Interviewer: The target is a methyltransferase domain-containing protein from unclassified Acidobacteriota.

Target sequence: MLTNDDKRFFDEEKSLHEEKYLAGTNPRQQSGFGRDERDWERFRRPVAAPVEKDGTFLDVGCANGLLMESVVCWAAERGHSIEPYGLDISEKLAEIARQRLPPWRDRIFIGNALLWEPPSTFDFVRTEMVYVPNRRRQEYLERLLERVVAPGGRLIVCSYGSSRPEGARAESLVEEIQDWGLPVDGIHDVVSAEHGFVITRVISVAR

Starting antibody Fv, numbered sequentially along each chain: VH: EVQLVESGGGLVQPGGSLRLSCAASGFSISTSRIHWVRQAPGKGLEWVAATLPSQNEITYADSVKGRFTISADTSKNTAYLQMNSLRAEDTAVYYCARGLGSGEDNKAYWGQGTLVTVSS VL: DIQMTQSPSSLSASVGDRVTITCRASQSISIFVAWYQQKPGKAPKLLIYSAATLQSGVPSRFSGSRSGTDFTLTISSLQPEDFATYYCQQYYDLLTFGQGTKVEIK

Predicted starting complex, target first:
Amino acid sequence: MLTNDDKRFFDEEKSLHEEKYLAGTNPRQQSGFGRDERDWERFRRPVAAPVEKDGTFLDVGCANGLLMESVVCWAAERGHSIEPYGLDISEKLAEIARQRLPPWRDRIFIGNALLWEPPSTFDFVRTEMVYVPNRRRQEYLERLLERVVAPGGRLIVCSYGSSRPEGARAESLVEEIQDWGLPVDGIHDVVSAEHGFVITRVISVAR
Amino acid sequence: EVQLVESGGGLVQPGGSLRLSCAASGFSISTSRIHWVRQAPGKGLEWVAATLPSQNEITYADSVKGRFTISADTSKNTAYLQMNSLRAEDTAVYYCARGLGSGEDNKAYWGQGTLVTVSS
Amino acid sequence: DIQMTQSPSSLSASVGDRVTITCRASQSISIFVAWYQQKPGKAPKLLIYSAATLQSGVPSRFSGSRSGTDFTLTISSLQPEDFATYYCQQYYDLLTFGQGTKVEIK
């Protein structure tokens, strides 16, 4: 159930992401990534690290689908066959993904991640905790593990930060998730060479 | 075991007609994207047409549009290719195939092919 | 229609050689490329889909990659059973095959 504060949160986040992403002129900018393709691979490849078997992969918050297509290739390099799916709250961004990825048009869903009823379970489910109000984060991850992640699968929780001293730091999340009793089975970081700041943290949670 | 068996090939005069059949077993064609692909003697592969019966989707290559009709009878688990106004350049082995890059397990299965010869 | 320009049209190679076959798409098609092997008198066999994903049962010496609109099939160490004709195929919009590459014994 969504409170009025929840509805406001989702409306504001949707509008902000649509404004930012739709202003972009290339696929990376339209996925919210402001750096070049070399940096995309460097900073996002860890998302595929928990993929240690063949299976289905759901990107929750898929935007234009760039991560969906990237993970297929990164997993294939490690000998794993992945069938990607996407979910985004924004119909506008989901439609861009469908137009960019026509063979996967029917794999791109529109819905609120906190409420969405999946058509099936997925072996790997990737998300970010910033997609939901802070007070609902535990419920969100528990729901994903119970209803969306397949038995024997993994929930992949991503946290991103700036490489610059004045920029935002990536949220740690590990102790918080463990305090909720959720079994963390992997942590994969990319750190900046200059300052040692975590730019990408990928936390895998076993189901 | 998934199988696709084509039949109905043969010799036909230019301007003539021929109907090919693709009998499927081991899966339901109603929810599968079924393709016809042809290969002229000594030449490469050319996609001809596709149908996804459950979605009423039908597509054709420009080279056959208006002359060929793909269809399916889901009660017989069989797809068809009706070929009209045949030309010499339609001479080929015609393959029936499932899953040519579709999301259905991404496993392509091909039949053995049936030869169509269009010659005076 | 999306054109797939495949090269070379043929090549000669020895057992153990590394073989590379390339297809270029006439437009952006993301990763929606498959590769097929065909032996004389036989139907094509799927090797790779989604540019790089190896089909079940296909030996790991086969691999695929993408750089922009250029797609590559690589056989890392050619085996006697790999002498065949290879086709790329796009499935971004409709279906289009490349012209084929015949791999022959040197």

The structures and outcomes here are all model predictions, untested by experiment.

How does light-chain S30W+S50M fare?

Designer: It is predicted to be very damaging. Light-chain Ser30 in CDR-L1 originally hydrogen-bonds to target Glu69, while Ser50 in CDR-L2 grazes target Val72, Cys73 and Trp104. After the changes, the antibody has no reliable placement. Losing the hydroxyl at position 30, or adding bulk at either site, may be responsible. The starting design remains the incumbent.

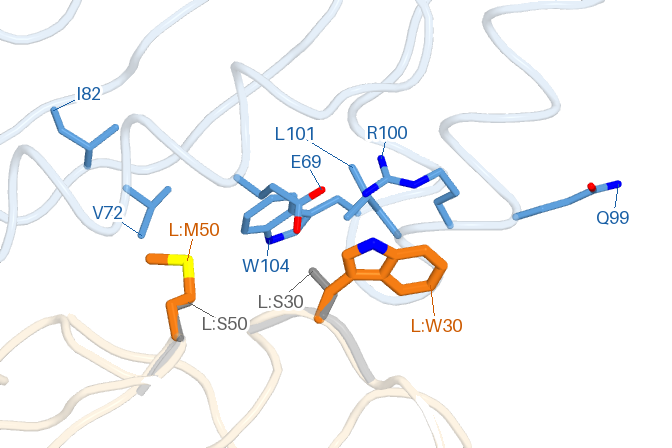
Light-chain S30W+S50M is overlaid on the earlier pose, with old side chains gray, new ones orange, and target residues including Glu69, Val72 and Trp104 blue. Only one of the repeated predictions is pictured each time, with dashes for its possible hydrogen bonds; a bond that most other predictions lack is treated as absent in the text.

Interviewer: What about light-chain F32Y+A52F?

Designer: That is a far poorer predicted binder. Light-chain Phe32 rests against target Leu101, Pro103 and Trp104, and light-chain Ala52 just reaches target Ala76. The new arrangement is uncertain. A hydroxyl may suit that nonpolar patch badly, or the added ring at 52 may not fit.

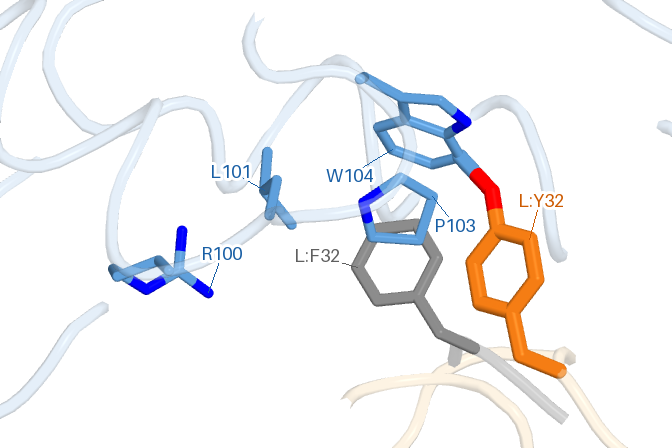
Light-chain F32Y is shown with target Leu101, Pro103 and Trp104.

Interviewer: And light-chain F32L+Y91R?

Designer: This pair is also predicted to be severely damaging. In the incumbent, both light-chain rings lie against target Pro103, and aromatic faces generally pair well with proline. The design removes both and adds a charge, which could explain why no dependable complex emerges.

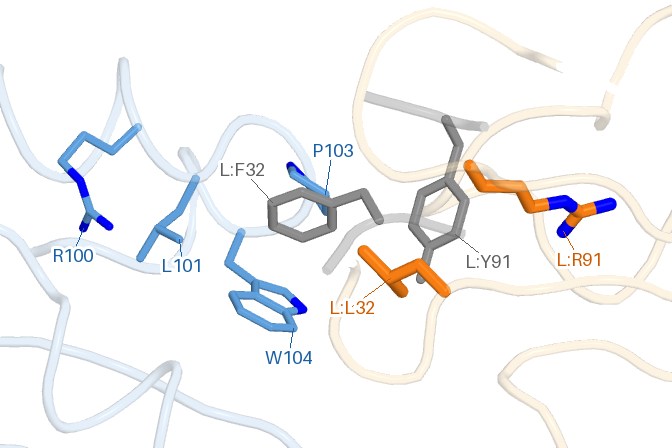
Light-chain F32L+Y91R appears beside target Leu101, Pro103 and Trp104.

Interviewer: What happens with light-chain F32Y+Y91F?

Designer: Predicted binding is much poorer. Both residues that meet target Pro103 stay aromatic, and in effect only a hydroxyl moves between them, yet the antibody cannot be placed with confidence. This suggests that aromatic character alone is insufficient here.

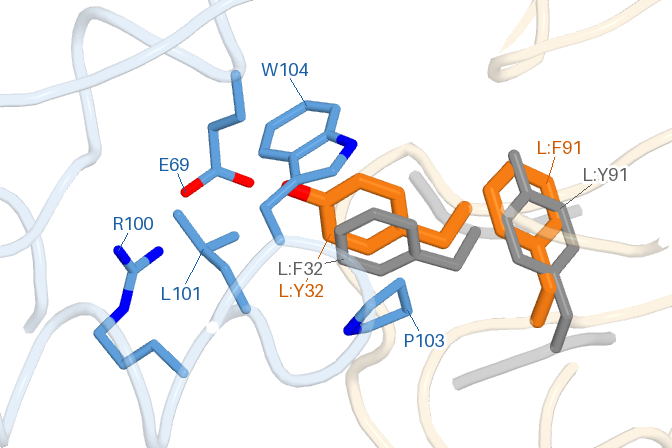
Light-chain F32Y+Y91F is superimposed on the earlier pose near target Leu101, Pro103 and Trp104.

Interviewer: How about light-chain F32I+T53V?

Designer: It too is a far poorer predicted binder, with no trustworthy pose. Branched isoleucine may cover the patch around target Pro103 less well than a flat ring. Light-chain Thr53 sits against target Ser81, and valine keeps its shape while removing a hydroxyl beside that polar neighbour. Either change could be at fault.

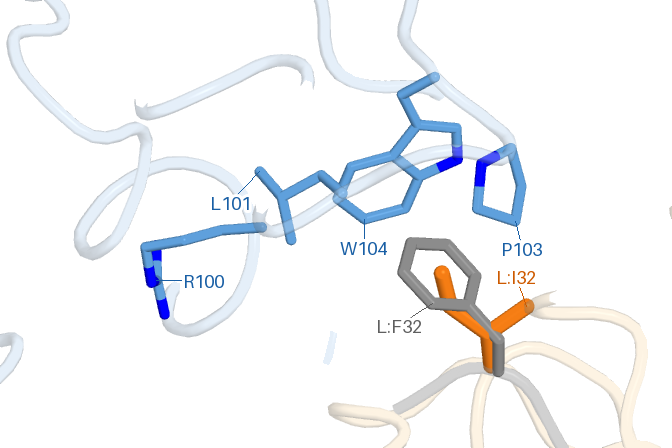
Light-chain F32I is laid over the earlier pose beside target Leu101, Pro103 and Trp104.

Interviewer: What does heavy-chain Q55K+L100F do?

Designer: It is predicted to be advantageous and becomes the incumbent. Heavy-chain Gln55 in CDR-H2 has no lasting contact, whereas the long, positive lysine forms a salt bridge with target Asp106. Light-chain Tyr49 also gains a hydrogen bond to target Ser81. Heavy-chain position 100 in CDR-H3 makes no consistent contact before or after, so the lysine is the likelier contributor, although the changes arrive together.

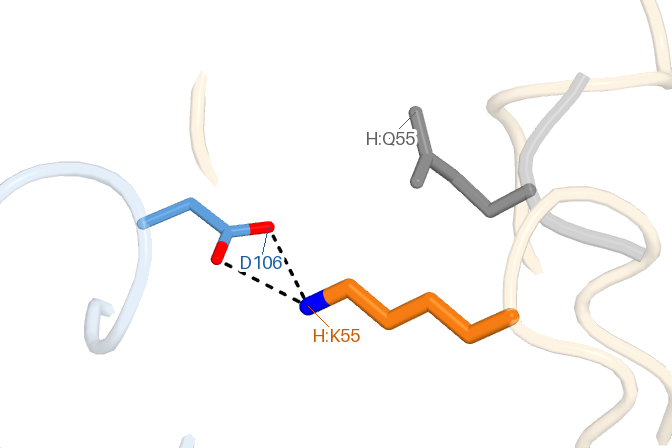
Heavy-chain Q55K is shown with target Asp106.

Interviewer: From there, what of heavy-chain K55L+G103A?

Designer: The pair is predicted to be highly damaging and is dropped. Leucine loses the salt bridge to target Asp106, and the bond from light-chain Tyr49 to target Ser81 disappears. Heavy-chain Gly103 brushes target Tyr85 and Arg107, while alanine brushes only Tyr85. This supports a role for the lysine's charge, though replacing a flexible glycine could also strain CDR-H3.

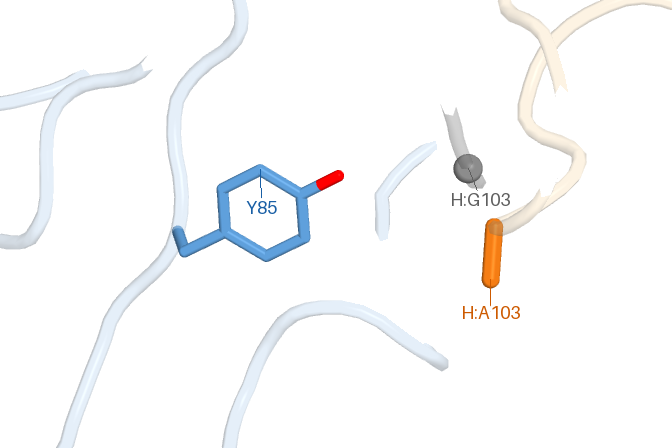
Heavy-chain G103A appears with target Tyr85.

Interviewer: And heavy-chain L52K?

Designer: This is a better predicted binder, and the change is carried forward. Heavy-chain Leu52 in CDR-H2 has no stable contact, but lysine lightly touches target Asp106. Heavy-chain Asn106 also settles against target Arg107. The lysine's contact is marginal, so the benefit may come from extra positive charge near the aspartate.

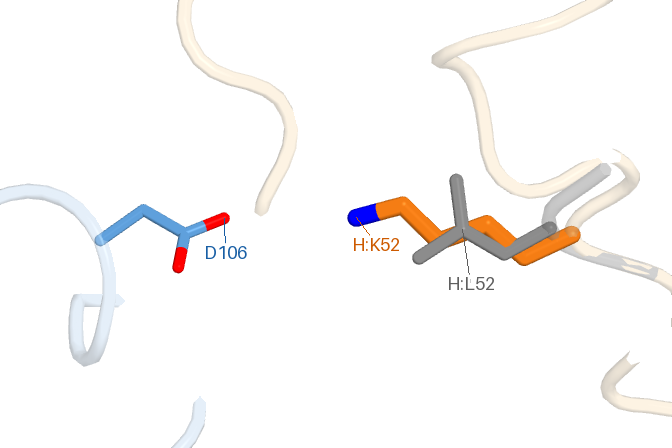
Heavy-chain L52K is drawn beside target Asp106.

Interviewer: How does heavy-chain N106D compare?

Designer: It is predicted to be tolerated, about level with the incumbent, which stays. Where the CDR-H3 asparagine leans on target Arg107, aspartate forms a salt bridge with it and a hydrogen bond to target Trp104. However, light-chain Tyr49 loses its hydrogen bond to target Glu83, so the gains and the loss may cancel.

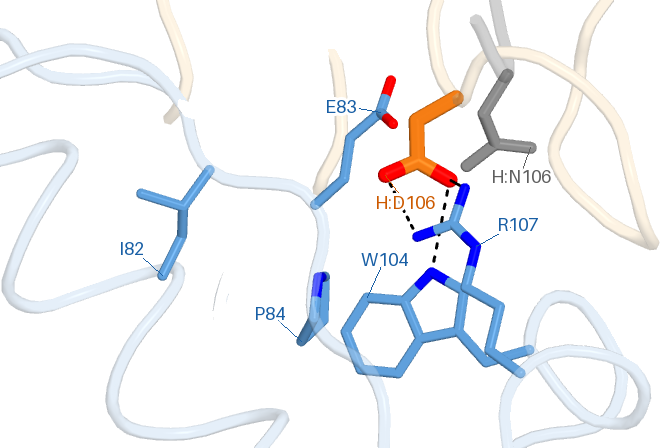
Heavy-chain N106D is shown among target residues including Glu83, Trp104 and Arg107.

Interviewer: What comes of light-chain I31F+F32L?

Designer: A much poorer predicted binder. Light-chain Ile31 nestles among target Glu69, Val72, Cys73 and Trp104, next to the patch covered by light-chain Phe32. The replacements remain hydrophobic but yield no convincing pose, so shape probably matters here as well.

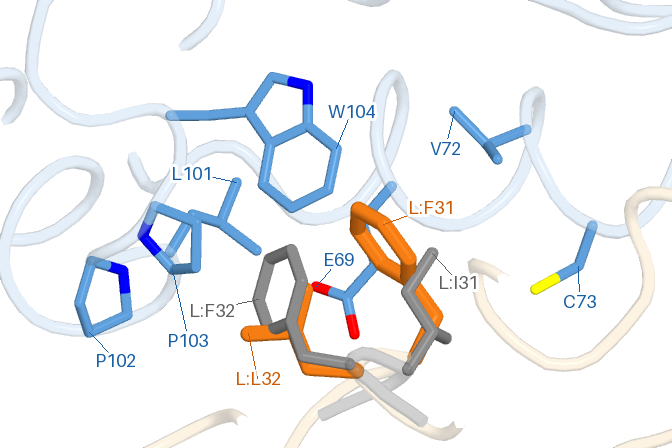
Light-chain I31F+F32L appears with target Val72, Cys73, Pro103 and Trp104.

Interviewer: And heavy-chain N106Y + light-chain Y49W?

Designer: That is predicted to be damaging, though less severely. Light-chain Tyr49, a framework residue, hydrogen-bonds to target Ser81 and Glu83, whereas tryptophan lacks the hydroxyl and only rests against Glu83. Heavy-chain Tyr106 gives up the contact with target Arg107. Heavy-chain Ser102 gains packing and a hydrogen bond with target Asp106, apparently too little to compensate.

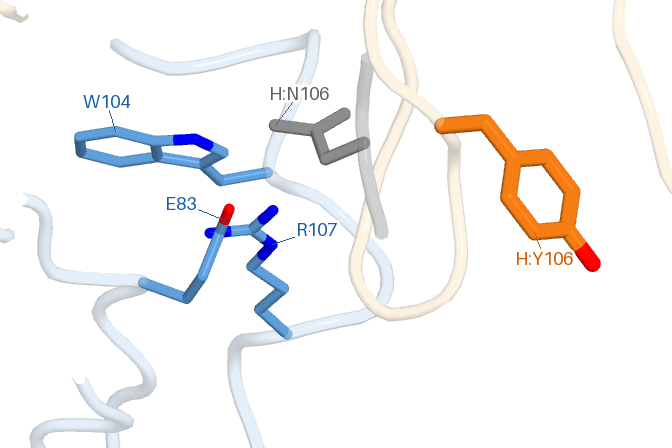
Heavy-chain N106Y is drawn with target Glu83, Trp104 and Arg107.

Interviewer: What about heavy-chain K52H + light-chain I31W?

Designer: Predicted binding is far poorer, and the complex is too uncertain to read. Mostly neutral histidine replaces the charge near target Asp106, while tryptophan may overfill the isoleucine's space by target Val72 and Trp104. Their effects cannot be separated.

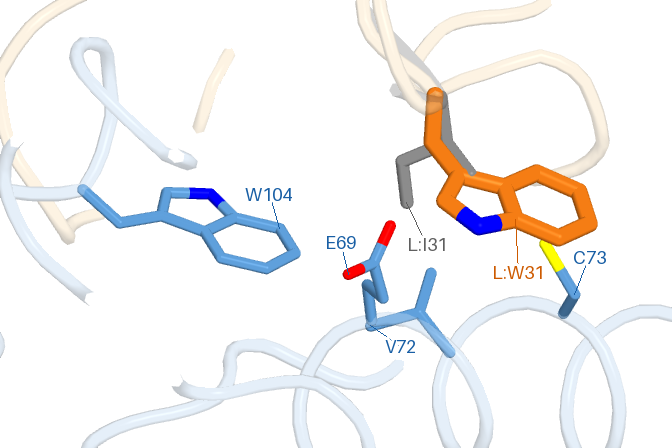
Light-chain I31W is overlaid on the earlier pose with target Glu69, Val72, Cys73 and Trp104.

Interviewer: How does heavy-chain N106A + light-chain A52L fare?

Designer: It is predicted to be advantageous, and both changes enter the incumbent. Light-chain Ala52 only skims target Ala76, but leucine lies against Cys73 and Glu77 on the same helix. Heavy-chain Ala106 loses the asparagine's contact with target Arg107. The leucine's added packing plausibly outweighs that loss, though neither change is isolated. It also suggests that the trouble with heavy-chain N106Y + light-chain Y49W goes beyond losing the arginine contact.

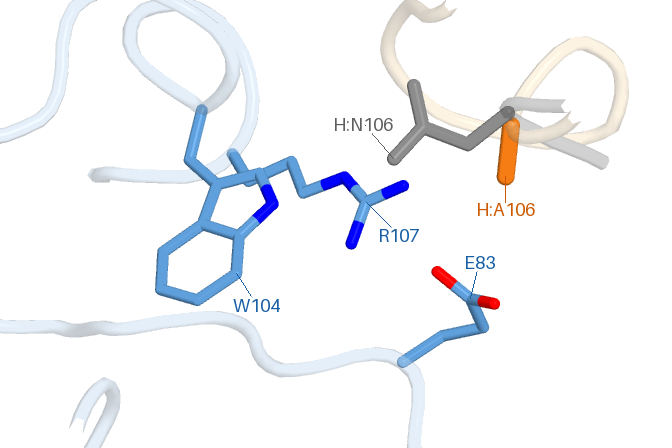
Heavy-chain N106A is shown near target Glu83, Trp104 and Arg107.

Interviewer: And light-chain F32I+T53Y?

Designer: This design is predicted to be very damaging and is not kept. It removes the ring against target Leu101, Pro103 and Trp104, and puts a large residue where threonine meets target Ser81. With no reliable pose, lost packing and crowding are only possible explanations.

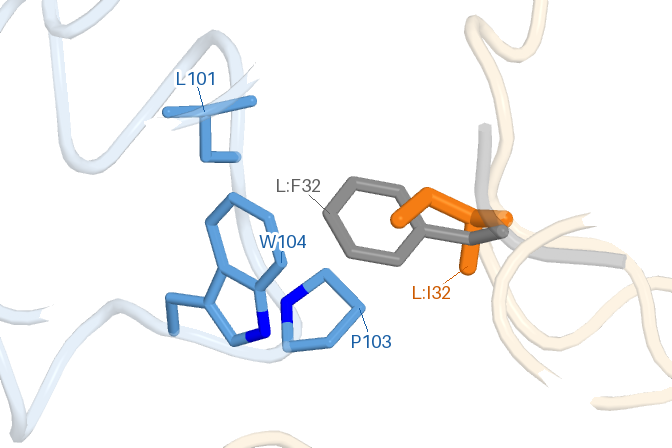
Light-chain F32I is superimposed on the earlier pose by target Leu101, Pro103 and Trp104.

Interviewer: Which design is best overall?

Designer: The one carrying heavy-chain L52K+Q55K+L100F+N106A and light-chain A52L. It is a far better predicted binder than the start, with a confidently modelled interface.

Its sequence is: VH: EVQLVESGGGLVQPGGSLRLSCAASGFSISTSRIHWVRQAPGKGLEWVAATKPSKNEITYADSVKGRFTISADTSKNTAYLQMNSLRAEDTAVYYCARGFGSGEDAKAYWGQGTLVTVSS VL: DIQMTQSPSSLSASVGDRVTITCRASQSISIFVAWYQQKPGKAPKLLIYSALTLQSGVPSRFSGSRSGTDFTLTISSLQPEDFATYYCQQYYDLLTFGQGTKVEIK

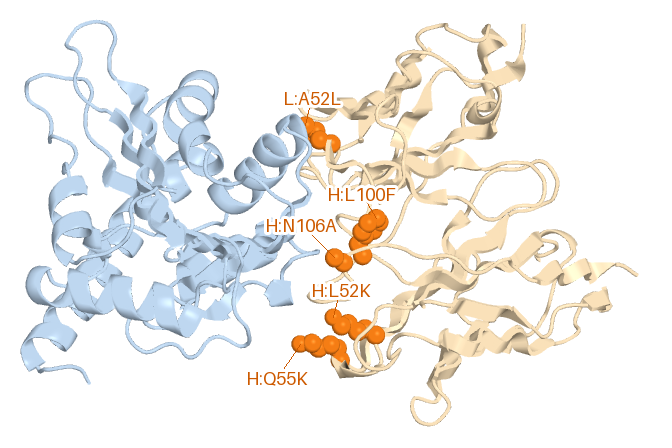
The whole final complex shows the target in pale blue, the binder in pale orange, and side chains that differ from the start as orange spheres.

Interviewer: What does this target want from a binder?

Designer: The predictions favor positive side chains at heavy-chain 52 and 55, where both lysines end up in salt bridges with target Asp106. Nearby, heavy-chain Ser102 rests against that aspartate, and the backbone of heavy-chain Gly101 hydrogen-bonds to target Arg107. Heavy-chain 106 can be small, and a salt bridge from there brings no clear gain.

On the light chain, they favor keeping Ile31, Phe32, Tyr91 and Tyr92 over the largely nonpolar surface formed by target Val72, Cys73 and the loop from Leu101 to Trp104, with light-chain Leu52 reaching the helix. They also favor retaining the hydroxyl-bearing residues: light-chain Ser30 for target Glu69, light-chain Tyr49 for target Ser81 and Glu83, and light-chain Thr53 beside that same serine.

The changes to avoid are those that remove the CDR-H2 charges, put large rings at light-chain 30 or 31, or replace light-chain Phe32. Every design lacking that phenylalanine is a far poorer predicted binder, although each of these warnings rests on changes made in pairs.